Client: The target is bacterial flavin-dependent thymidylate synthase.

Target sequence: MEVKLITTTPNYLRLIWLAARTCYSPLSPIGLLEQEAPVDEMLRLVDHLLKKRHLSVLEHCTMTFAVENVSRTLLAQYSRHRIGVSLSVQSQRYVSERHENQIFDFVLPDEIDRTDEAKRAFFRAMDQAQQAYNELLALGVKREDARFVLPGGAGTNFVTSLNLRSFLDVYQKRVLTPGAQWEIKEMLQRMAGLLLEREPWLAPYLRPEL

Starting minibinder: RIDRPFFLTDLFGRFLSEEGGEDFRELFIRIYEAAQNGPLTPEEMEEFFREFLEIRERARRRRR

Here is the predicted structure of the unmutated complex.
């Protein structure tokens, strides 16, 4: 699994402060841009807004990630998050998985990697799926139908964009709530780590518990 | 178990506290400003973590 931050809205904190102040200030938004706000004033306002569940101002802040070599099982789970989430997936319809000397990219779960017997069973299934895909293409089956033999463990790559409100909601549901699958949890934890390098004030809102 | 993400959570809590010291406030502002110049590096995070521990130790000694 590879996760990289492509871009973010610069300075989340100031943007949230500006958006919130625009609702109540007699100054125009351009007038507010000319004001200096101390970092501690902005942090106290944002913490107050989050505690009061005034979350719409967070939608001004966005992030975009590149995600590589995650399972199609993860993709099916992640794609259920539709509000404030954009997703562009590398297509199995237009990109061939025809491989003559190797198996398609796949995710090997740690639970399967624990024993040689489980690994051999998994790799045998992956190799059989690769052979079936190649046979269907050789029979003239179109890629869009031949892909039906590719397993949920097959690797995929995508670009995803979220706003901050949607990210915190997805993080709460998949990371902070018990029962989420380990792979989607790991992806979101890596995304959170990349955000914290830029927006360290987010730390208290991304922790599991003390 | 010392973890860099946990110290940021504790530091931010101390920043918002009415009992928070000026040293905690100044450290958090410096971390925030460093992050605006580019992503925080592992080396920067480790150094900020060590500063946090030192400030916390001084604050404990001053209480009594």
């Amino acid at each position: 699994m590879e996760v990289k931050l492509i871009t973010t809205t610069p300075n989340y904190l100031r943007l949230i402060w500006l958006a919130a102040r625009t609702c109540y200030s007699p100054l125009s938004p351009i007038g507010l841009l000319e004001q200096e706000a101390p970092v501690d004033e902005m942090l106290r306002l944002v913490d107050h807004l989050l505690k009061k569940r005034h979350l719409s101002v967070l939608e001004h802040c966005t992030m975009t990630f590149a995600v590589e070599n995650v399972s199609r099982t993860l993709l099916a789970q992640y794609s259920r998050h539709r509000i404030g989430v954009s997703l562009s997936v590398q297509s199995q319809r237009y990109v061939s998985e025809r491989h003559e000397n190797q198996i398609f990219d796949f995710v090997l779960p740690d639970e399967i990697d624990r024993t040689d017997e489980a690994k051999r069973a998994f790799f045998r299934a992956m190799d059989q799926a690769q052979q079936a895909y190649n046979e269907l293409l050789a029979l003239g089956v179109k890629r869009e139908d031949a892909r039906f033999v590719l397993p949920g463990g097959a690797g995929t790559n995508f670009v995803t964009s979220l706003n901050l409100r949607s990210f915190l909601d997805v993080y709460q549901k998949r990371v902070l709530t018990p029962g989420a699958q380990w792979e989607i949890k790991e992806m979101l934890q890596r995304m959170a780590g990349l955000l914290l390098e830029r927006e360290p004030w987010l730390a208290p809102y991304l922790r599991p518990e003390l | 178990r010392i973890d860099r993400p946990f110290f940021l959570t504790d530091l931010f809590g101390r920043f918002l506290s009415e009992e928070g010291g000026e040293d905690f406030r100044e450290l958090f502002i410096r971390i925030y400003e460093a992050a605006q110049n580019g992503p925080l590096t592992p080396e920067e995070m480790e150094e900020f973590f060590r500063e946090f521990l030192e400030i916390r130790e001084r604050a404990r000694r001053r209480r009594r």

Consultant: All structures and outcomes here are computed rather than measured, with each effect judged by comparing predicted interfaces.

Client: What does Phe12His do? In the binder's first helix, Phe12 rests against target Leu43, Trp201, Pro204 and Tyr205.

Consultant: Predicted affinity is about the same, so the starting design remains the current lead. Histidine keeps target Trp201 and Pro204 but loses Leu43 and Tyr205. Binder Leu16 picks up Leu43, which may compensate for the smaller, more polar ring.

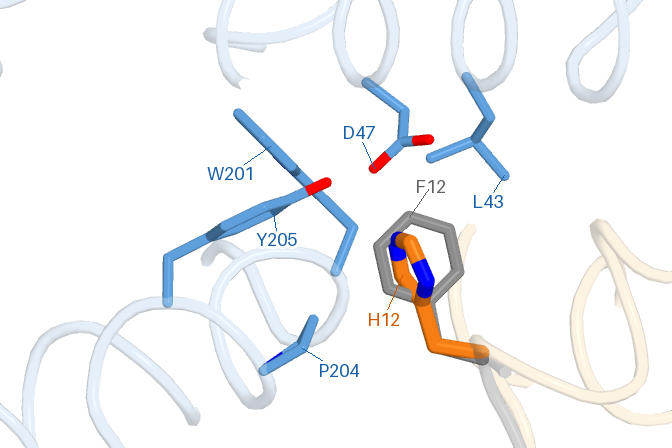
Phe12His, with the old side chain gray, the new one orange, and target residues including Leu43, Trp201 and Pro204 blue. These views use one predicted model apiece and draw its polar contacts as dashes; some don't hold up in repeat predictions, and the text doesn't count them.

Client: What about Thr9Ala, Phe28Met and Ala34Thr together? Binder Thr9 touches target Pro204 and Arg207. In the second helix, Phe28 meets target Leu43 and Trp201, while Ala34 has no stable contact.

Consultant: This variant is expected to enhance affinity greatly and becomes the current lead. Ala9 sits against target Ala203 and Arg207, Met28 keeps Leu43, and Thr34 stays off the interface. Binder Phe12 also gains target Pro200. Less bulk at 9 and more flexibility at 28 may help the helices settle, but no edit can be credited alone.

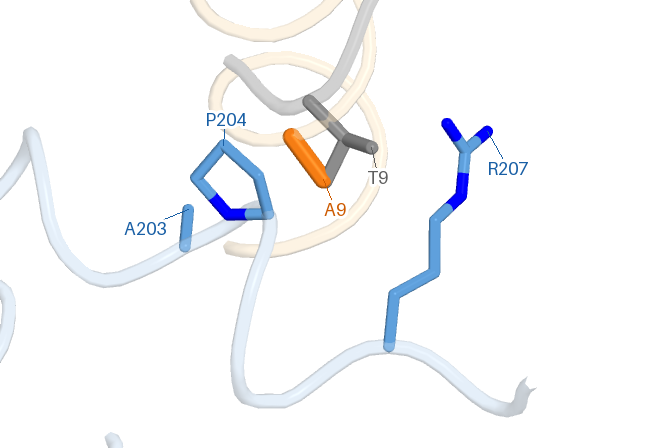
Thr9Ala beside target Ala203, Pro204 and Arg207.

Client: How do Ala9Trp, Ile31Phe and Leu40His fare? Binder Ala9 touches target Ala203 and Arg207, and Ile31 touches Pro200. Leu40, in a binder loop, meets target Pro200 and Glu197, with a backbone hydrogen bond to the latter.

Consultant: Predicted affinity is far lower, and the edits are dropped. The variant cannot be placed reliably on the target, so there are no new contacts to interpret. Crowding by the larger rings is one possible cause.

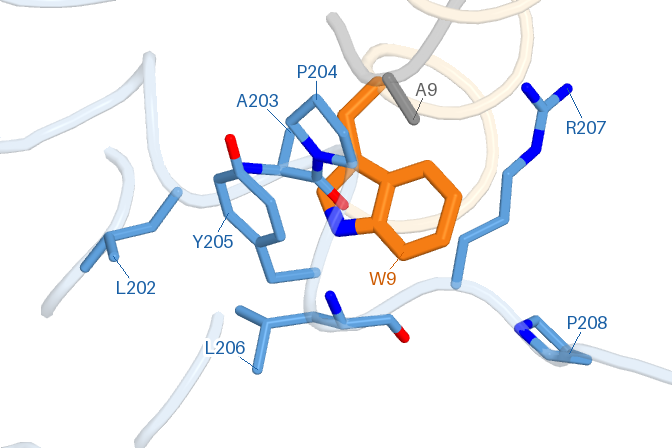
Ala9Trp, with the variant laid onto the earlier design's pose, near target Ala203, Pro204 and Arg207.

Client: And Glu22Asp? Glu22, in the binder's second helix, has no lasting contact with the target.

Consultant: The predicted effect is neutral, so the current lead stays. Aspartate keeps the charge and likewise finds no partner, which probably explains the result.

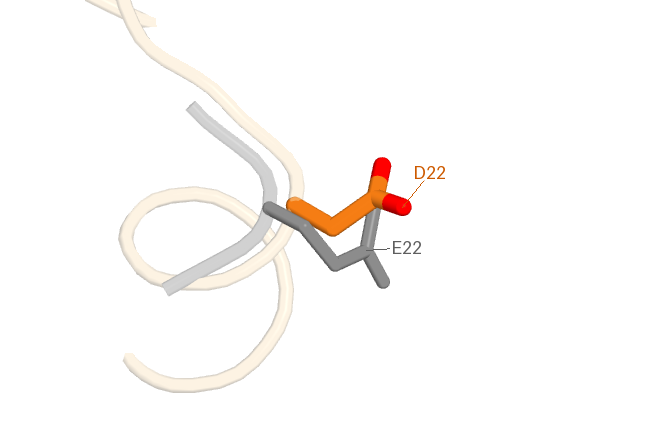
Glu22Asp, with no target residue close enough to be drawn.

Client: What happens with Pro5Leu? Pro5, early in the binder's first helix, only grazes target Ala203.

Consultant: It is predicted to strengthen binding and joins the current lead. Leucine lies against target Leu196, Ala203 and Leu206. Its longer nonpolar side chain probably covers a hydrophobic patch that proline's compact ring hardly reaches.

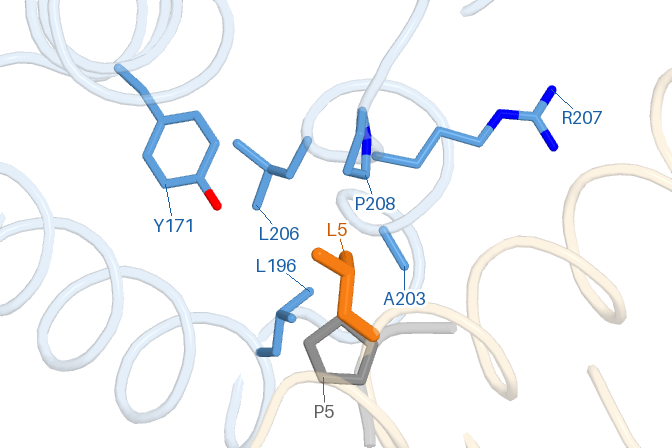
Pro5Leu among target Leu196, Ala203 and Leu206.

Client: Consider Glu18Pro, Ile31Val and Glu54Arg. Binder loop residue Glu18 forms a salt bridge with target Arg44, Ile31 touches target Pro200, and Glu54, in the third helix, has no regular partner on the target.

Consultant: Predicted affinity hardly moves, and none is kept. The salt bridge disappears, Val31 still meets Pro200, and Arg54 stays clear. Binder Leu5 also loses target Leu196. The bridge may matter little, though opposing effects could cancel.

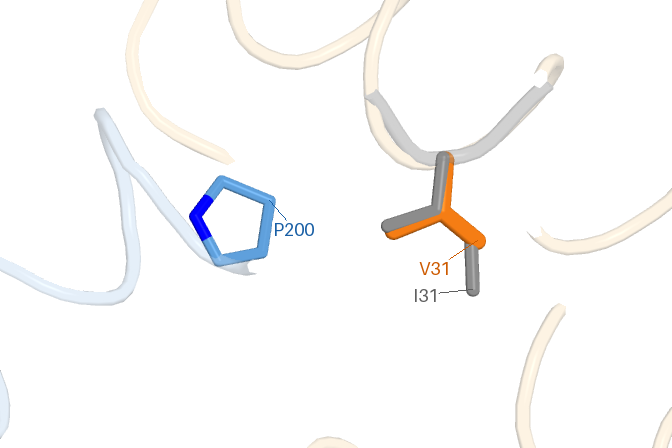
Ile31Val next to target Pro200.

Client: What of Phe6Arg? Phe6, in the binder's first helix, has no consistent target contact in the current lead.

Consultant: It performs about equally in silico and is not adopted. Arg6 comes near target Arg207, another positive charge, while binder Asp10 gains a salt bridge to that same arginine. The repulsion and attraction may offset each other.

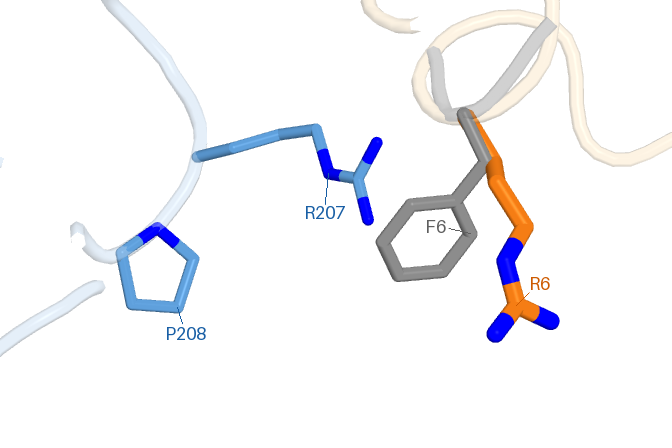
Phe6Arg near target Arg207 and Pro208.

Client: How about Leu5Met, Leu8Ile and Phe12Trp? Binder Leu5 covers target Leu196, Ala203 and Leu206, Leu8 touches target Pro200, and Phe12 meets target Leu43, Pro200, Trp201 and Pro204.

Consultant: This variant underperforms in silico, so the current lead stands. Met5 touches Leu196 and Pro200 but leaves Ala203 and Leu206, Ile8 adds Ala203, and Trp12 loses Pro200. Binder Tyr32 also loses target Trp201. All the new side chains are hydrophobic, so shape may be the problem, though the edits cannot be separated.

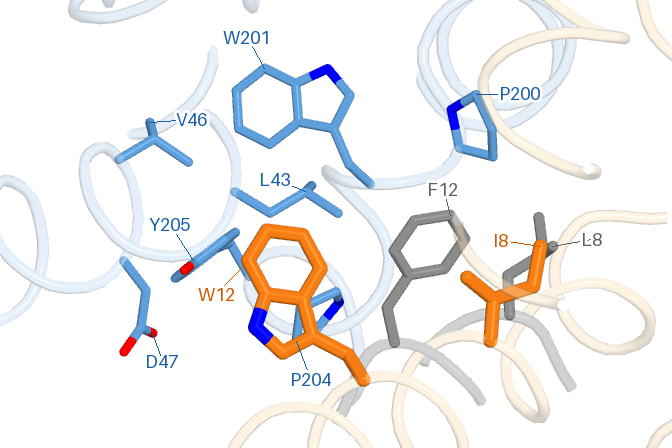
Phe12Trp and Leu8Ile with target Leu43, Pro200, Trp201 and Pro204.

Client: What does Leu5Asn do alone? It replaces the same binder leucine against target Leu196, Ala203 and Leu206.

Consultant: It is expected to reduce affinity, so leucine stays. Asparagine leaves that patch and touches target Pro208 instead. It is close to leucine in size, which suggests that its polar amide is what suits this nonpolar surface poorly.

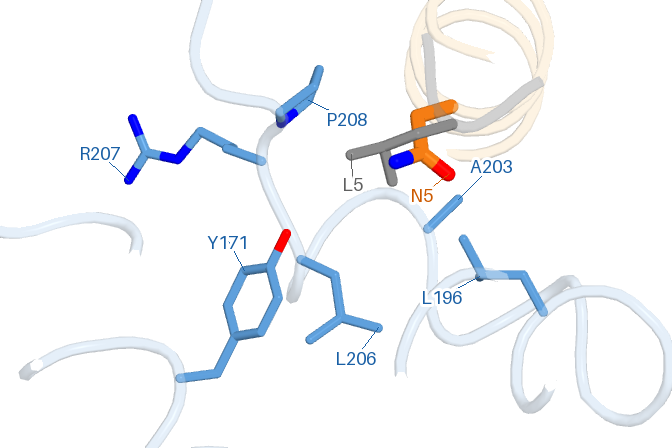
Leu5Asn with target Leu196, Ala203, Leu206 and Pro208.

Client: And Glu18Leu, at the binder loop residue that forms a salt bridge with target Arg44?

Consultant: No real change in affinity is predicted, and Glu18 is retained. Leucine only brushes Arg44. As with the variant carrying proline here, losing the bridge has no evident cost, perhaps because water competes for both charges.

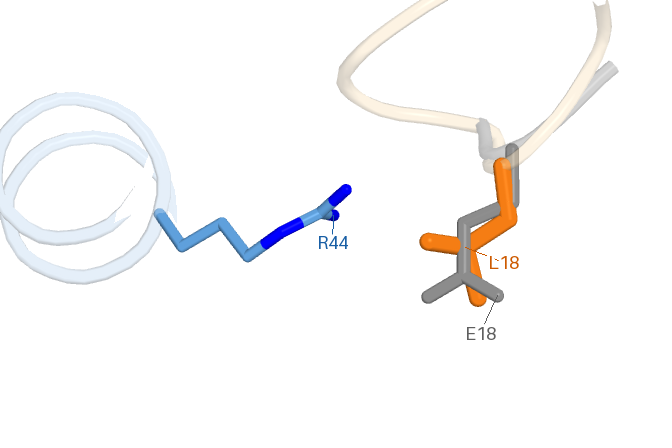
Glu18Leu beside target Arg44.

Client: What about Glu33Gln? Glu33, in the binder's second helix, makes no persistent target contact.

Consultant: Predicted affinity stays level, leaving the current lead in place. Glutamine does not engage the target either, so this charge seems unimportant to the interface.

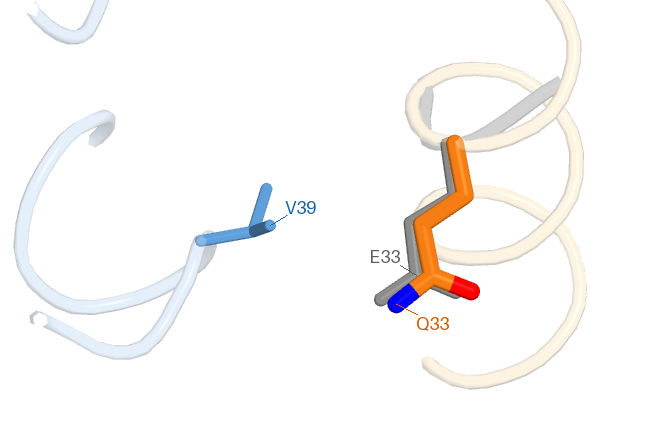
Glu33Gln with target Val39.

Client: How do Phe12His, Leu16Met and Glu22Asp combine? Binder Phe12 meets target Leu43, Pro200, Trp201 and Pro204. Leu16, on the same helix, touches target Leu43 and Asp47, and binder Glu22 has no partner.

Consultant: The predicted effect is roughly neutral, and the edits are not carried forward. His12 keeps only Pro204. Met16 touches Asp47 and target Arg44, with a backbone hydrogen bond to the arginine, and binder Met28 gains target Trp201. These gains may balance the losses at 12.

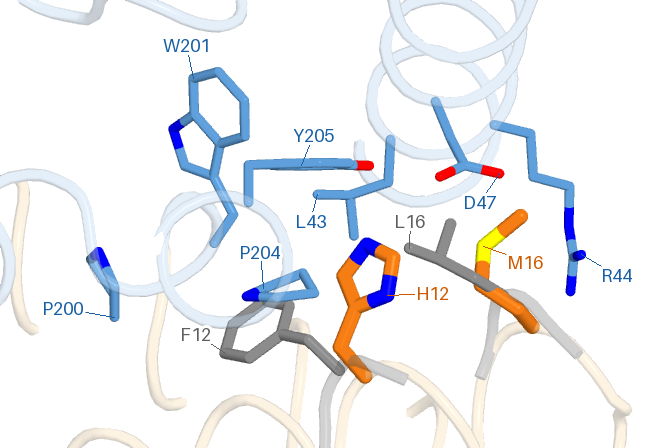
Phe12His and Leu16Met with target Leu43, Arg44, Asp47, Trp201 and Pro204.

Client: And Leu16Met with Ala59Phe? Binder Leu16 touches target Leu43 and Asp47, while Ala59, in the binder's third helix, is off the interface.

Consultant: The pair is predicted to weaken binding and is set aside. Met16 keeps Asp47 but trades Leu43 for target Tyr205, and Phe59 finds no stable contact. Losing Leu43 may matter, but Met16 also loses it in the preceding neutral variant, so the contacts leave the cause unsettled.

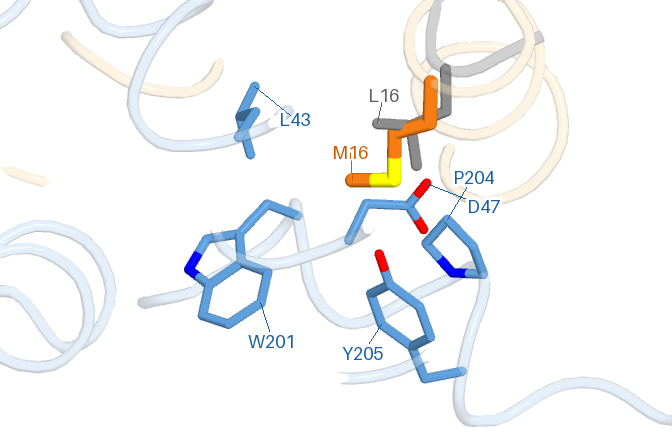
Leu16Met near target Leu43, Asp47 and Tyr205.

Client: What do Ser17Asn and Ile31Val do? Ser17, at the end of the binder's first helix, has no firm target contact, and Ile31 leans on target Pro200.

Consultant: This variant outperforms in silico and becomes the current lead. Asn17 remains unengaged, Val31 keeps Pro200, and binder Leu16 gains target Pro204. A small shift in seating is possible, but the contacts explain little. Val31 also appears in an earlier neutral variant, and neither edit is isolated.

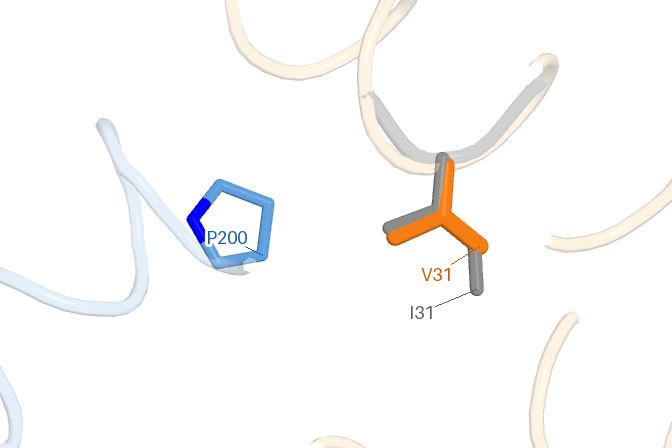
Ile31Val beside target Pro200.

Client: What does Phe12His do on this current lead? Binder Phe12 still meets target Leu43, Pro200, Trp201 and Pro204.

Consultant: The predicted effect is strongly negative, so phenylalanine stays. His12 keeps only Trp201 and Pro204. Binder Leu16 loses target Leu43 and Pro204, and binder Gln36 loses its hydrogen bond to the backbone of target Arg198, although backbone hydrogen bonds to target Arg44 appear. Histidine's cost seems to depend on its surroundings: in the neutral variants, binder Leu16 or Met28 gains a hydrophobic contact, whereas here neither does.

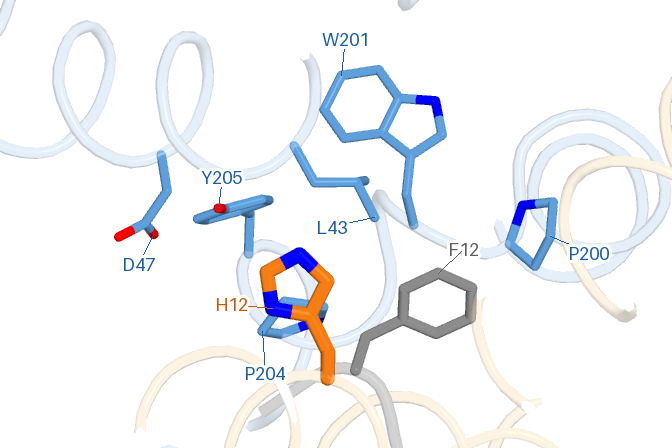
Phe12His among target Leu43, Pro200, Trp201 and Pro204.

Client: Which design is best overall?

Consultant: The one carrying Pro5Leu, Thr9Ala, Ser17Asn, Phe28Met, Ile31Val and Ala34Thr. Its predicted affinity is far higher than the starting design's, and its interface is modelled with confidence.

Final sequence: RIDRLFFLADLFGRFLNEEGGEDFRELMIRVYETAQNGPLTPEEMEEFFREFLEIRERARRRRR

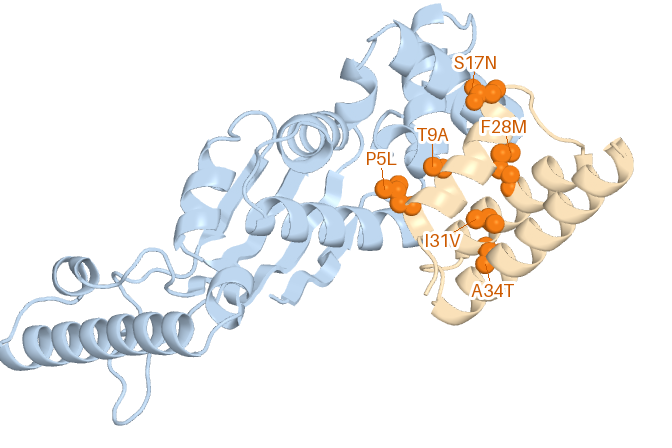
The final complex, with the target pale blue, the binder pale orange, and side chains that differ from the start as orange spheres.

Client: What does this target want from a binder?

Consultant: The predictions favor closely fitting nonpolar side chains against target Leu43 and the stretch from Leu196 to Leu206. On the binder's first helix, that means leucine at 5 for target Ala203 and Leu206, phenylalanine at 12 for target Leu43, Pro200, Trp201 and Pro204, and leucines at 8 and 16. Small Ala9, flexible Met28 and compact Val31 also suit the binder, though their support comes from combined edits.

Around that core, binder Tyr32 touches target Trp201 and hydrogen-bonds to Asn11, binder Leu40 pairs its backbone with that of target Glu197, and binder Arg4 and Arg25 form salt bridges with target Glu197 and Asp40, respectively. None of these is tested alone. Single edits at binder positions 6, 18, 22 and 33 make little predicted difference.

The predictions argue against polar asparagine at 5, against adding rings at 9, 31 and 40 together, and against histidine at 12, which is tolerated in some designs but very costly in the best one.